# Nanobody mutants against ribosomal protein bS18

The target is small ribosomal subunit protein bS18 from Actinomycetota: MARRQNPHKPLKSRPNPLDTAGITSIDYKDTDLLRKFVSDRGKIRSRRVTRVTAQQQRELAAAVKTAREMALLPYGTR

The starting nanobody, numbered sequentially and not by an antibody scheme: EVQLVESGGGVVQPGGSLRLSCAASGFTDSTGWMYWYRQAAGIERELIATINGGGKTYYVDSVKGRFTISRDNSENTMYLQMNSLRAEDTGLYYCARTLDGYSLRLYWGQGTLVTVSS

In silico complex, binder last:
């Protein structure tokens, strides 16, 4: 983690990737989408990383939970 | 070195059947989750079926009732039985697998081509 961000220019903020892609609802069956927001160890990435709205984050979490229950995604490490 | 090798693709008429195989090697954990994806020309690769380490399955609606995924853990092999094939099933079929029963990262095979035409 770079403690010294920054004698140089701040990095540009990233746009909301769901809005940019035109995604208006989060489908638990779209596991390729879900994998973009879940780490290799199975944790849903924080909103600082995902750049989605609070409501979208809650929808992501719900979709991931359903995908795991439906045997689409592993539960990850505990 | 992990490796997945698909086989069984070919040309078949509508209504026909094919059985795809995916041989896994280099995986030390037999509980990895396994997947079939397909990709038609000009379209993103889509998931069509899953099977977890315990044998629980999932199918997308477009293949439900026509395709059956199965696995043989003793041979590290997964199968896809495809019946009642349609022209829209034409595409490159990819096997994918996680390293173990907990990891989300997918490892991919090279793909095997299925063509459904009369």
């Amino acid at each position: 983690m770079a403690r010294r961000q920054n004698p140089h220019k701040p990095l540009k903020s990233r746009p909301n990737p769901l809005d940019t892609a035109g995604i208006t609802s989060i489908d638990y069956k779209d596991t390729d989408l879900l994998r973009k927001f879940v780490s290799d160890r199975g944790k849903i990435r924080s909103r600082r990383v995902t750049r989605v709205t609070a409501q979208q984050q809650r929808e992501l979490a719900a979709a991931v939970k359903t995908a795991r229950e439906m045997a689409l995604l592993p539960y990850g490490t505990r | 070195e992990v490796q997945l090798v698909e086989s069984g693709g070919g040309v078949v008429q509508p209504g026909g059947s094919l059985r795809l195989s995916c041989a896994a090697s280099g995986f030390t954990d037999s509980t990895g989750w396994m997947y079939w994806y397909r990709q038609a020309a000009g379209i993103e690769r889509e998931l069509i079926a899953t099977i977890n380490g315990g044998g629980k399955t999932y199918y997308v609606d477009s293949v439900k009732g026509r395709f059956t995924i199965s696995r043989d853990n003793s041979e590290n092999t997964m199968y896809l039985q495809m019946n009642s094939l349609r022209a829209e099933d034409t595409g490159l079929y990819y096997c994918a697998r996680t390293l173990d029963g907990y990891s989300l990262r997918l490892y991919w095979g090279q793909g095997t081509l299925v063509t459904v035409s009369s």

Every structure and outcome here is a computed prediction, and none is an experimental measurement.

Mutant 1. L to Y at position 104, in the binder's CDR3, is predicted to be strongly beneficial. The leucine rests against target V38 and P74, with backbone hydrogen bonds to R35 and D40. Tyrosine keeps these and extends the packing to target D40, G42 and L73, while its hydroxyl bonds to R68 and the P74 backbone. Binder Y102 loses a backbone bond to target G76, but a ring that fills the site and reaches polar partners probably outweighs that. This mutant becomes the parent sequence.

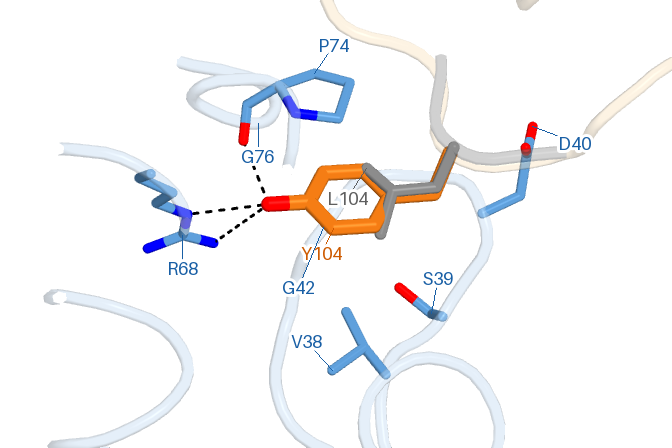
L to Y at position 104, with the old side chain in gray, the new one in orange, and target residues including V38, D40, R68 and P74 in blue. These views use one predicted model apiece and draw its polar contacts as dashes; the text counts only contacts that most of the models share.

Mutant 2. Y to I at position 104 ranks worse than the parent sequence. Isoleucine preserves the backbone bonds to target R35 and D40, but loses the packing on V38 and L73 and the hydrogen bonds to R68 and P74. The short, branched side chain appears unable to reach as far as the phenol. Y104 stays.

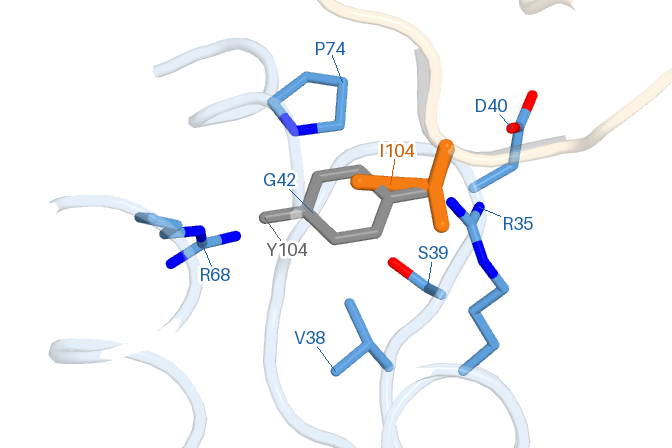
Y to I at position 104, among target R35, V38, D40, R68 and P74.

Mutant 3. For L to R at position 106, in CDR3, the predicted effect is strongly negative. Leucine lies against target R35. Arginine does too, and adds a salt bridge to target D32, but it brings its own positive charge close to R35. Hydrogen bonds from binder Y35 to the target L72 backbone and from binder Y37 to target D32 also disappear. Repulsion and disturbed neighbors plausibly cost more than the salt bridge returns, and L106 is kept.

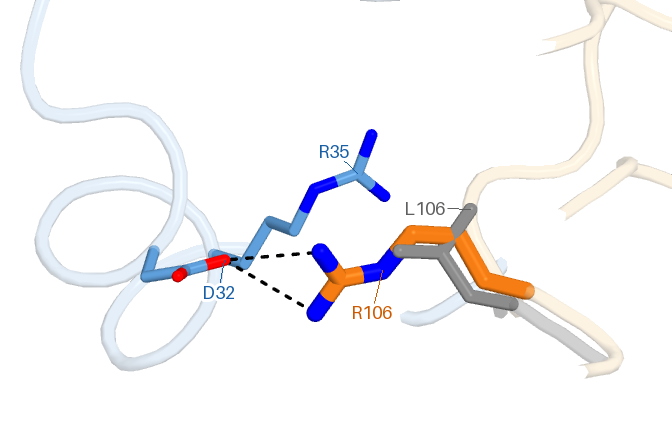
L to R at position 106, beside target D32 and R35.

Mutant 4. W to P at position 33, in CDR1, is expected to reduce affinity. Tryptophan covers the nonpolar target loop from A71 to P74, whereas proline reaches only P74. Binder N52 and Y102 pick up contacts with target A71 and R78 respectively, apparently too little to replace the lost surface. The parent sequence is unchanged.

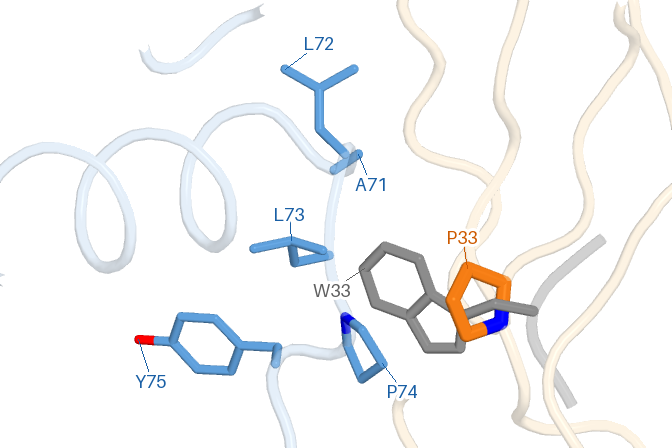
W to P at position 33, facing the target stretch from A71 to Y75.

Mutant 5. Y to L at position 58, in CDR2, is predicted to be deleterious. Both side chains sit against target M70 and L72, so the contacts alone do not explain the drop. A flat ring may cover this patch better than a branched side chain does. Y58 remains.

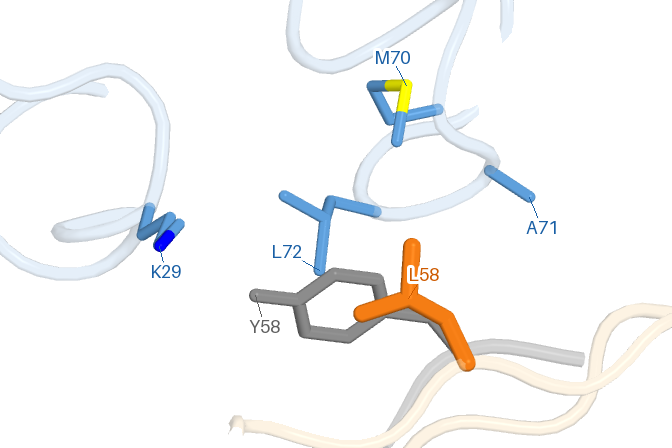
Y to L at position 58, near target K29, M70, A71 and L72.

Mutant 6. Y to W at position 104 ranks far worse. The mutant cannot be placed reliably on the target, so it offers no new contacts to interpret. Tyrosine fits among target V38, D40, G42, L73 and P74. The indole may be too wide for that space, and it has no hydroxyl to offer target R68. The mutation is dropped.

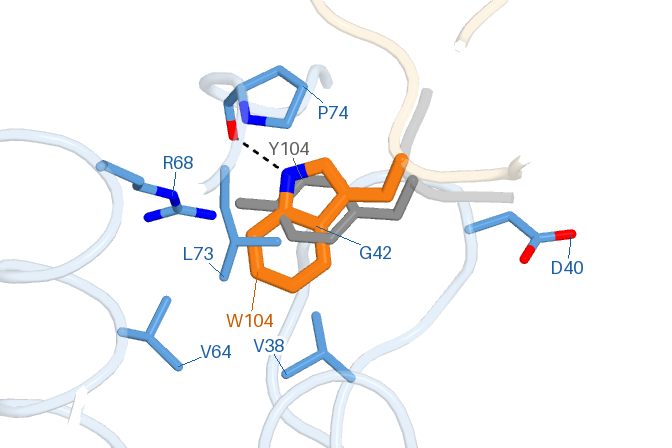
Y to W at position 104, with target V38, D40, V64, R68, L73 and P74.

Mutant 7. G to A at position 101, in CDR3, is expected to enhance affinity. Glycine only grazes target P74, while alanine packs against target Y75 and forms a backbone-to-backbone hydrogen bond with it. Binder Y102 also gains contact with target Y75 and R78, although binder Y104 and R105 give up some backbone bonding to target D40. The methyl group adds nonpolar surface and may steady the loop alongside the target's C-terminal tail. A101 joins Y104 in the parent sequence.

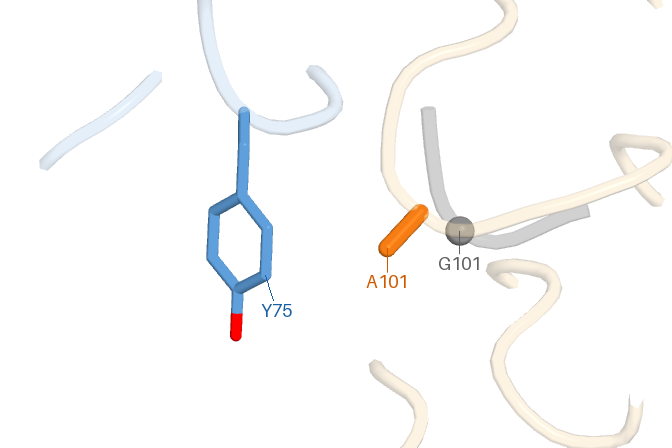
G to A at position 101, next to target Y75.

Mutant 8. Y to K at position 104 is predicted to be strongly deleterious. In the parent sequence, the tyrosine side chain now bonds to the backbone of target Y75 as well as to that of P74 and to R68. With lysine, no dependable binding mode emerges. A flexible cation is probably a poor substitute for a ring in a partly nonpolar site bordered by arginine. Tyrosine is retained.

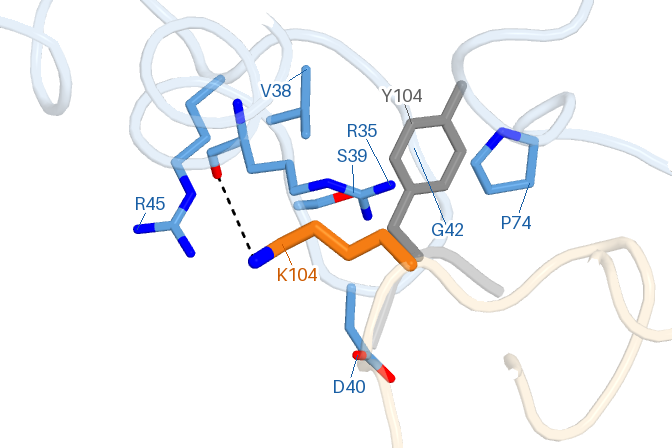
Y to K at position 104, with target R35, V38, D40, R45 and P74.

Mutant 9. Y to M at position 104 has a large negative predicted effect. Methionine touches the same target residues as tyrosine and keeps the backbone bonds to R35 and D40. Missing are the side-chain hydrogen bonds to target R68, P74 and Y75, along with the contact between binder Y102 and target R78. This suggests that nonpolar packing is not enough here, and that the hydroxyl on its rigid ring matters. The parent sequence stands.

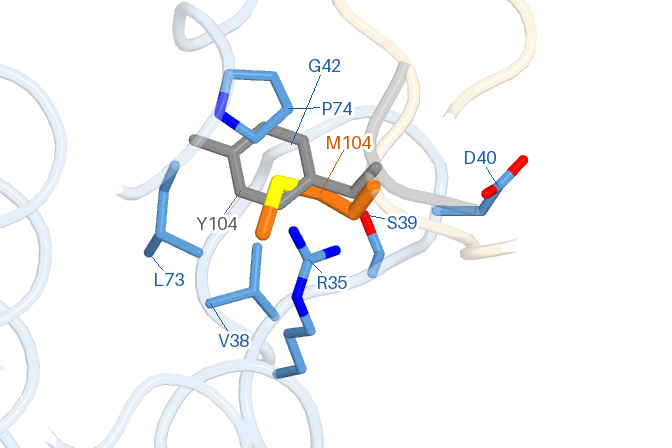
Y to M at position 104, among target V38, D40, G42, L73 and P74.

Mutant 10. N to P at position 52, in CDR2, is predicted to be neutral. Asparagine makes only glancing contact with target Y75, and proline has no consistent partner, so there seems to be little to lose. Binder Y102 comes away from target R78 without evident cost. The mutation is not carried forward.

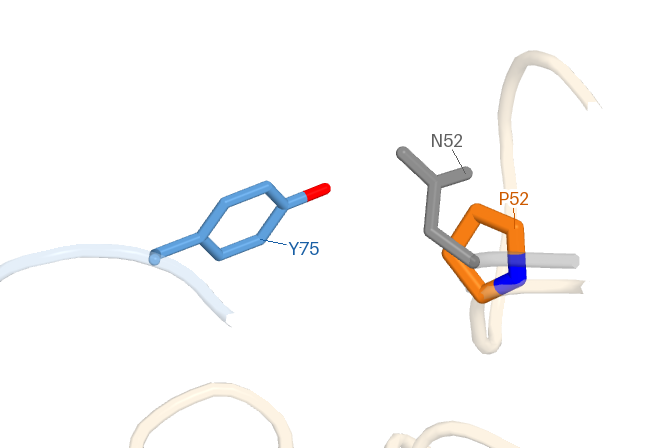
N to P at position 52, near target Y75.

Mutant 11. With W to L at position 33, the predicted effect is positive. Leucine keeps the packing on target A71, L73 and P74 and gives up Y75. Meanwhile binder N52 gains contact with target A71, and binder Y58 with target K29. The smaller side chain may cover the essential nonpolar patch while letting CDR2 settle closer. L33 enters the parent sequence alongside A101 and Y104.

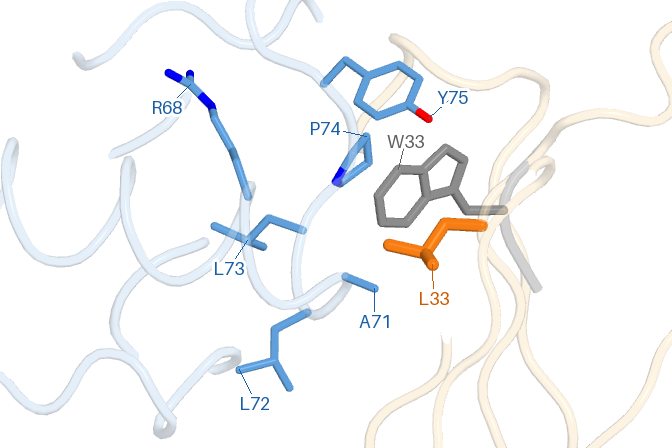
W to L at position 33, facing target R68 and the stretch from A71 to Y75.

Mutant 12. Y to E at position 104 is expected to reduce affinity sharply. The modelled complex is too uncertain for its contacts to be read. Glutamate might seem a natural partner for target R68, but it removes the ring and would put a negative charge near target D40, either of which could explain the result. Y104 is kept.

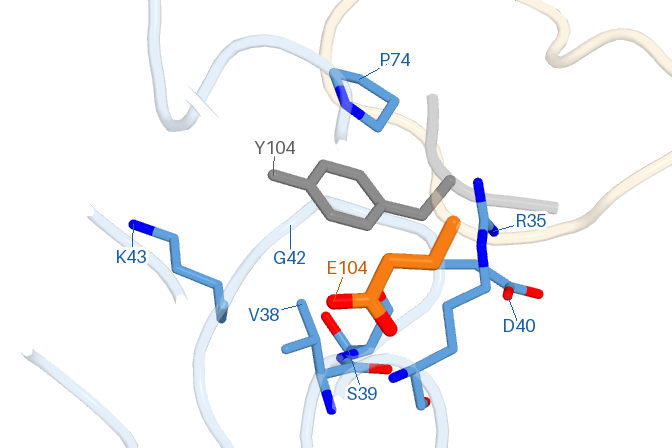
Y to E at position 104, superimposed on the parent's pose, with target R35, V38, D40, K43 and P74.

Mutant 13. Y to K at position 58 ranks far worse than the parent sequence. Tyrosine lies across target K29, M70 and L72, whereas the lysine mutant finds no trustworthy placement. Lysine probably covers the nonpolar residues poorly and may be repelled by target K29. The mutation is discarded.

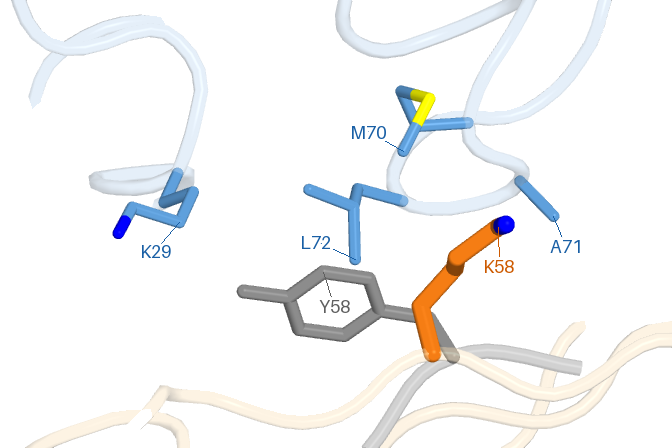
Y to K at position 58, beside target K29, M70, A71 and L72.

Mutant 14. L to Y at position 33 ranks about the same. Tyrosine contacts target A71, L73 and P74 just as leucine does, although binder T50 and N52 lose their hold on target A71. The position seems to accept an aliphatic or an aromatic side chain, with sizes between proline and tryptophan faring best. L33 stays.

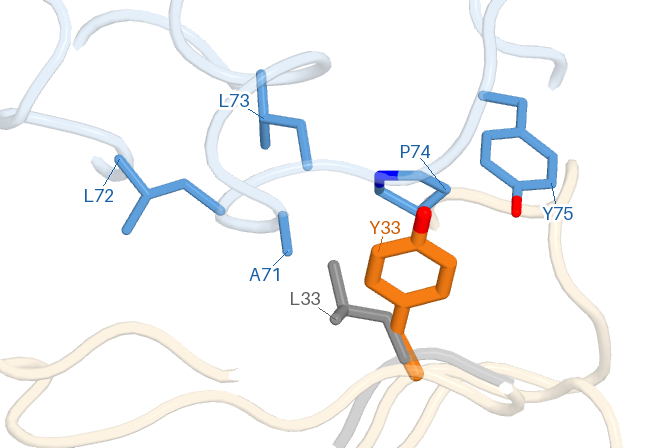
L to Y at position 33, against target A71 through Y75.

Mutant 15. Y to F at position 58 is expected to leave affinity essentially unchanged. Phenylalanine preserves the packing on target K29, M70 and L72. Taken with the leucine and lysine mutants, this points to the ring as the useful part of the residue and the hydroxyl as dispensable. The parent sequence keeps Y58.

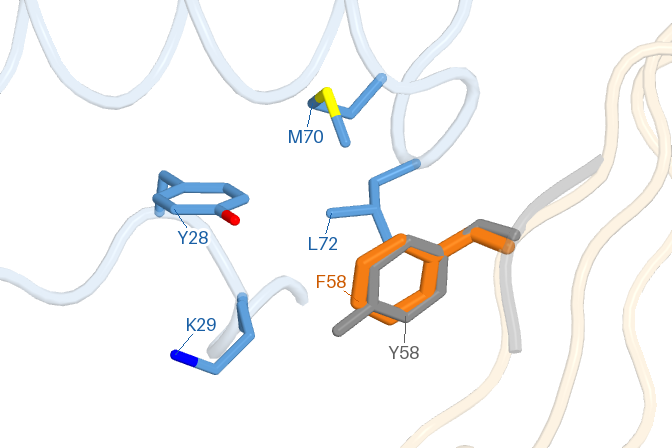
Y to F at position 58, with target Y28, K29, M70 and L72.

Mutant 16. T to W at position 50, in CDR2, is predicted to be highly deleterious. Threonine forms a hydrogen bond to the backbone of target A71. Tryptophan bonds to the target M70 backbone instead and leans on A71 and L72, but binder N52 and Y102 lose contact with target A71 and R78. Despite its added contacts, the indole probably crowds a closely fitted part of the interface. T50 is retained.

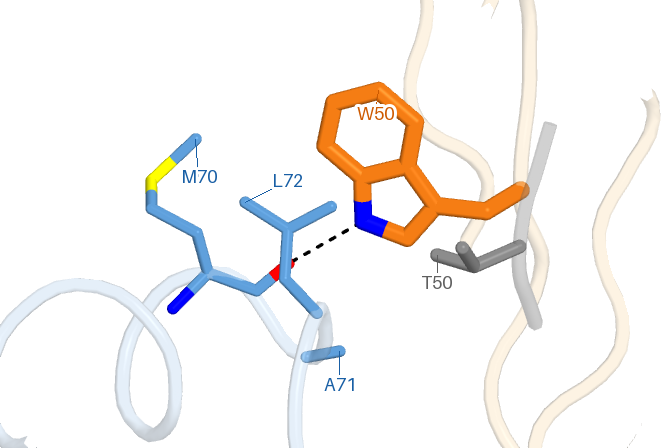
T to W at position 50, next to target M70, A71 and L72.

Mutant 17. L to W at position 106 ranks much worse. Leucine touches only target R35, while tryptophan also reaches L73 and P74, and binder framework residues Y37 and R45 gain polar contacts with target T31 and D32. However, binder Y35 and Y104 lose their hydrogen bonds to target R35, and binder L33 leaves target A71. The bulky ring seems to disrupt an arrangement worth more than the new contacts. The parent sequence is unchanged.

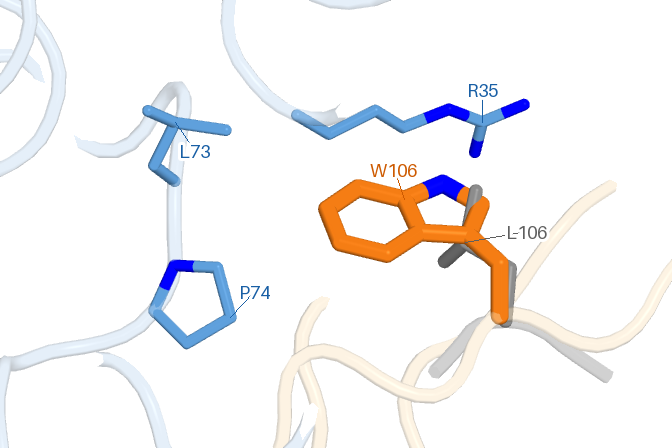
L to W at position 106, with target R35, L73 and P74.

Mutant 18. For L to H at position 106, the predicted effect is negative. Histidine still rests on target R35, but as with tryptophan, the bonds from binder Y35 and Y104 to that arginine vanish, as does the contact of binder L33 with target A71. Leucine may be better at supporting the arginine without displacing it, and it stays.

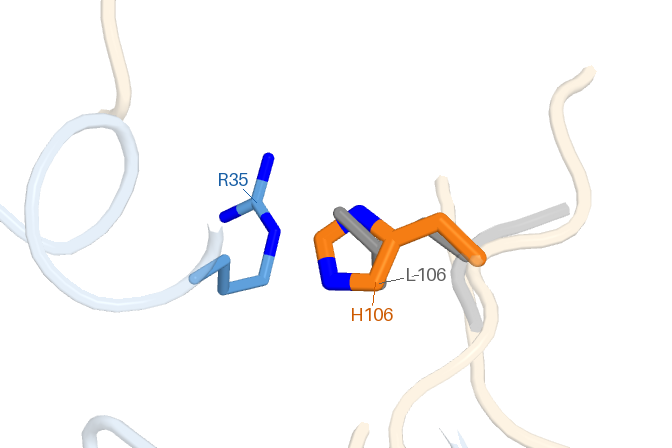
L to H at position 106, beside target R35.

The best design overall is mutant 11, which combines W to L at position 33, G to A at position 101 and L to Y at position 104. It ranks far better than the starting nanobody, and its interface is predicted with confidence.

Its sequence is: EVQLVESGGGVVQPGGSLRLSCAASGFTDSTGLMYWYRQAAGIERELIATINGGGKTYYVDSVKGRFTISRDNSENTMYLQMNSLRAEDTGLYYCARTLDAYSYRLYWGQGTLVTVSS

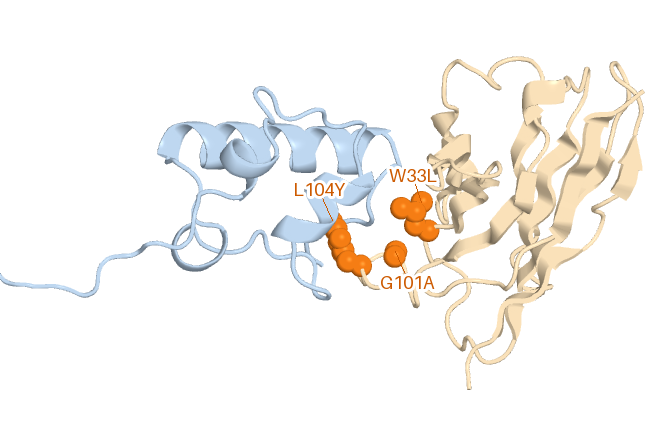
The final complex, with the target in pale blue, the binder in pale orange, and the side chains that differ from the start as orange spheres.

Against bS18, the predictions favor tyrosine at binder position 104 above all. Its ring packs between the target loops around D40 and P74, and its hydroxyl bonds to target R68 and the P74 and Y75 backbone. Every aliphatic, charged or larger alternative tried there ranks lower. Nearby, alanine is favored over glycine at binder position 101, where it joins Y102 in holding the target's tail.

Along the target stretch from M70 to P74, the predictions favor leucine or tyrosine at binder position 33, a tyrosine or phenylalanine ring at 58, and the small, hydrogen-bonding threonine at 50, while position 52 tolerates proline. Leucine is preferred at 106, where it leaves the hydrogen bonds to target R35 intact. The mutations to avoid are those that put positive charge at binder positions 58 or 106, next to the target's own basic residues, a large ring at 50, tryptophan or histidine at 106, or proline at 33.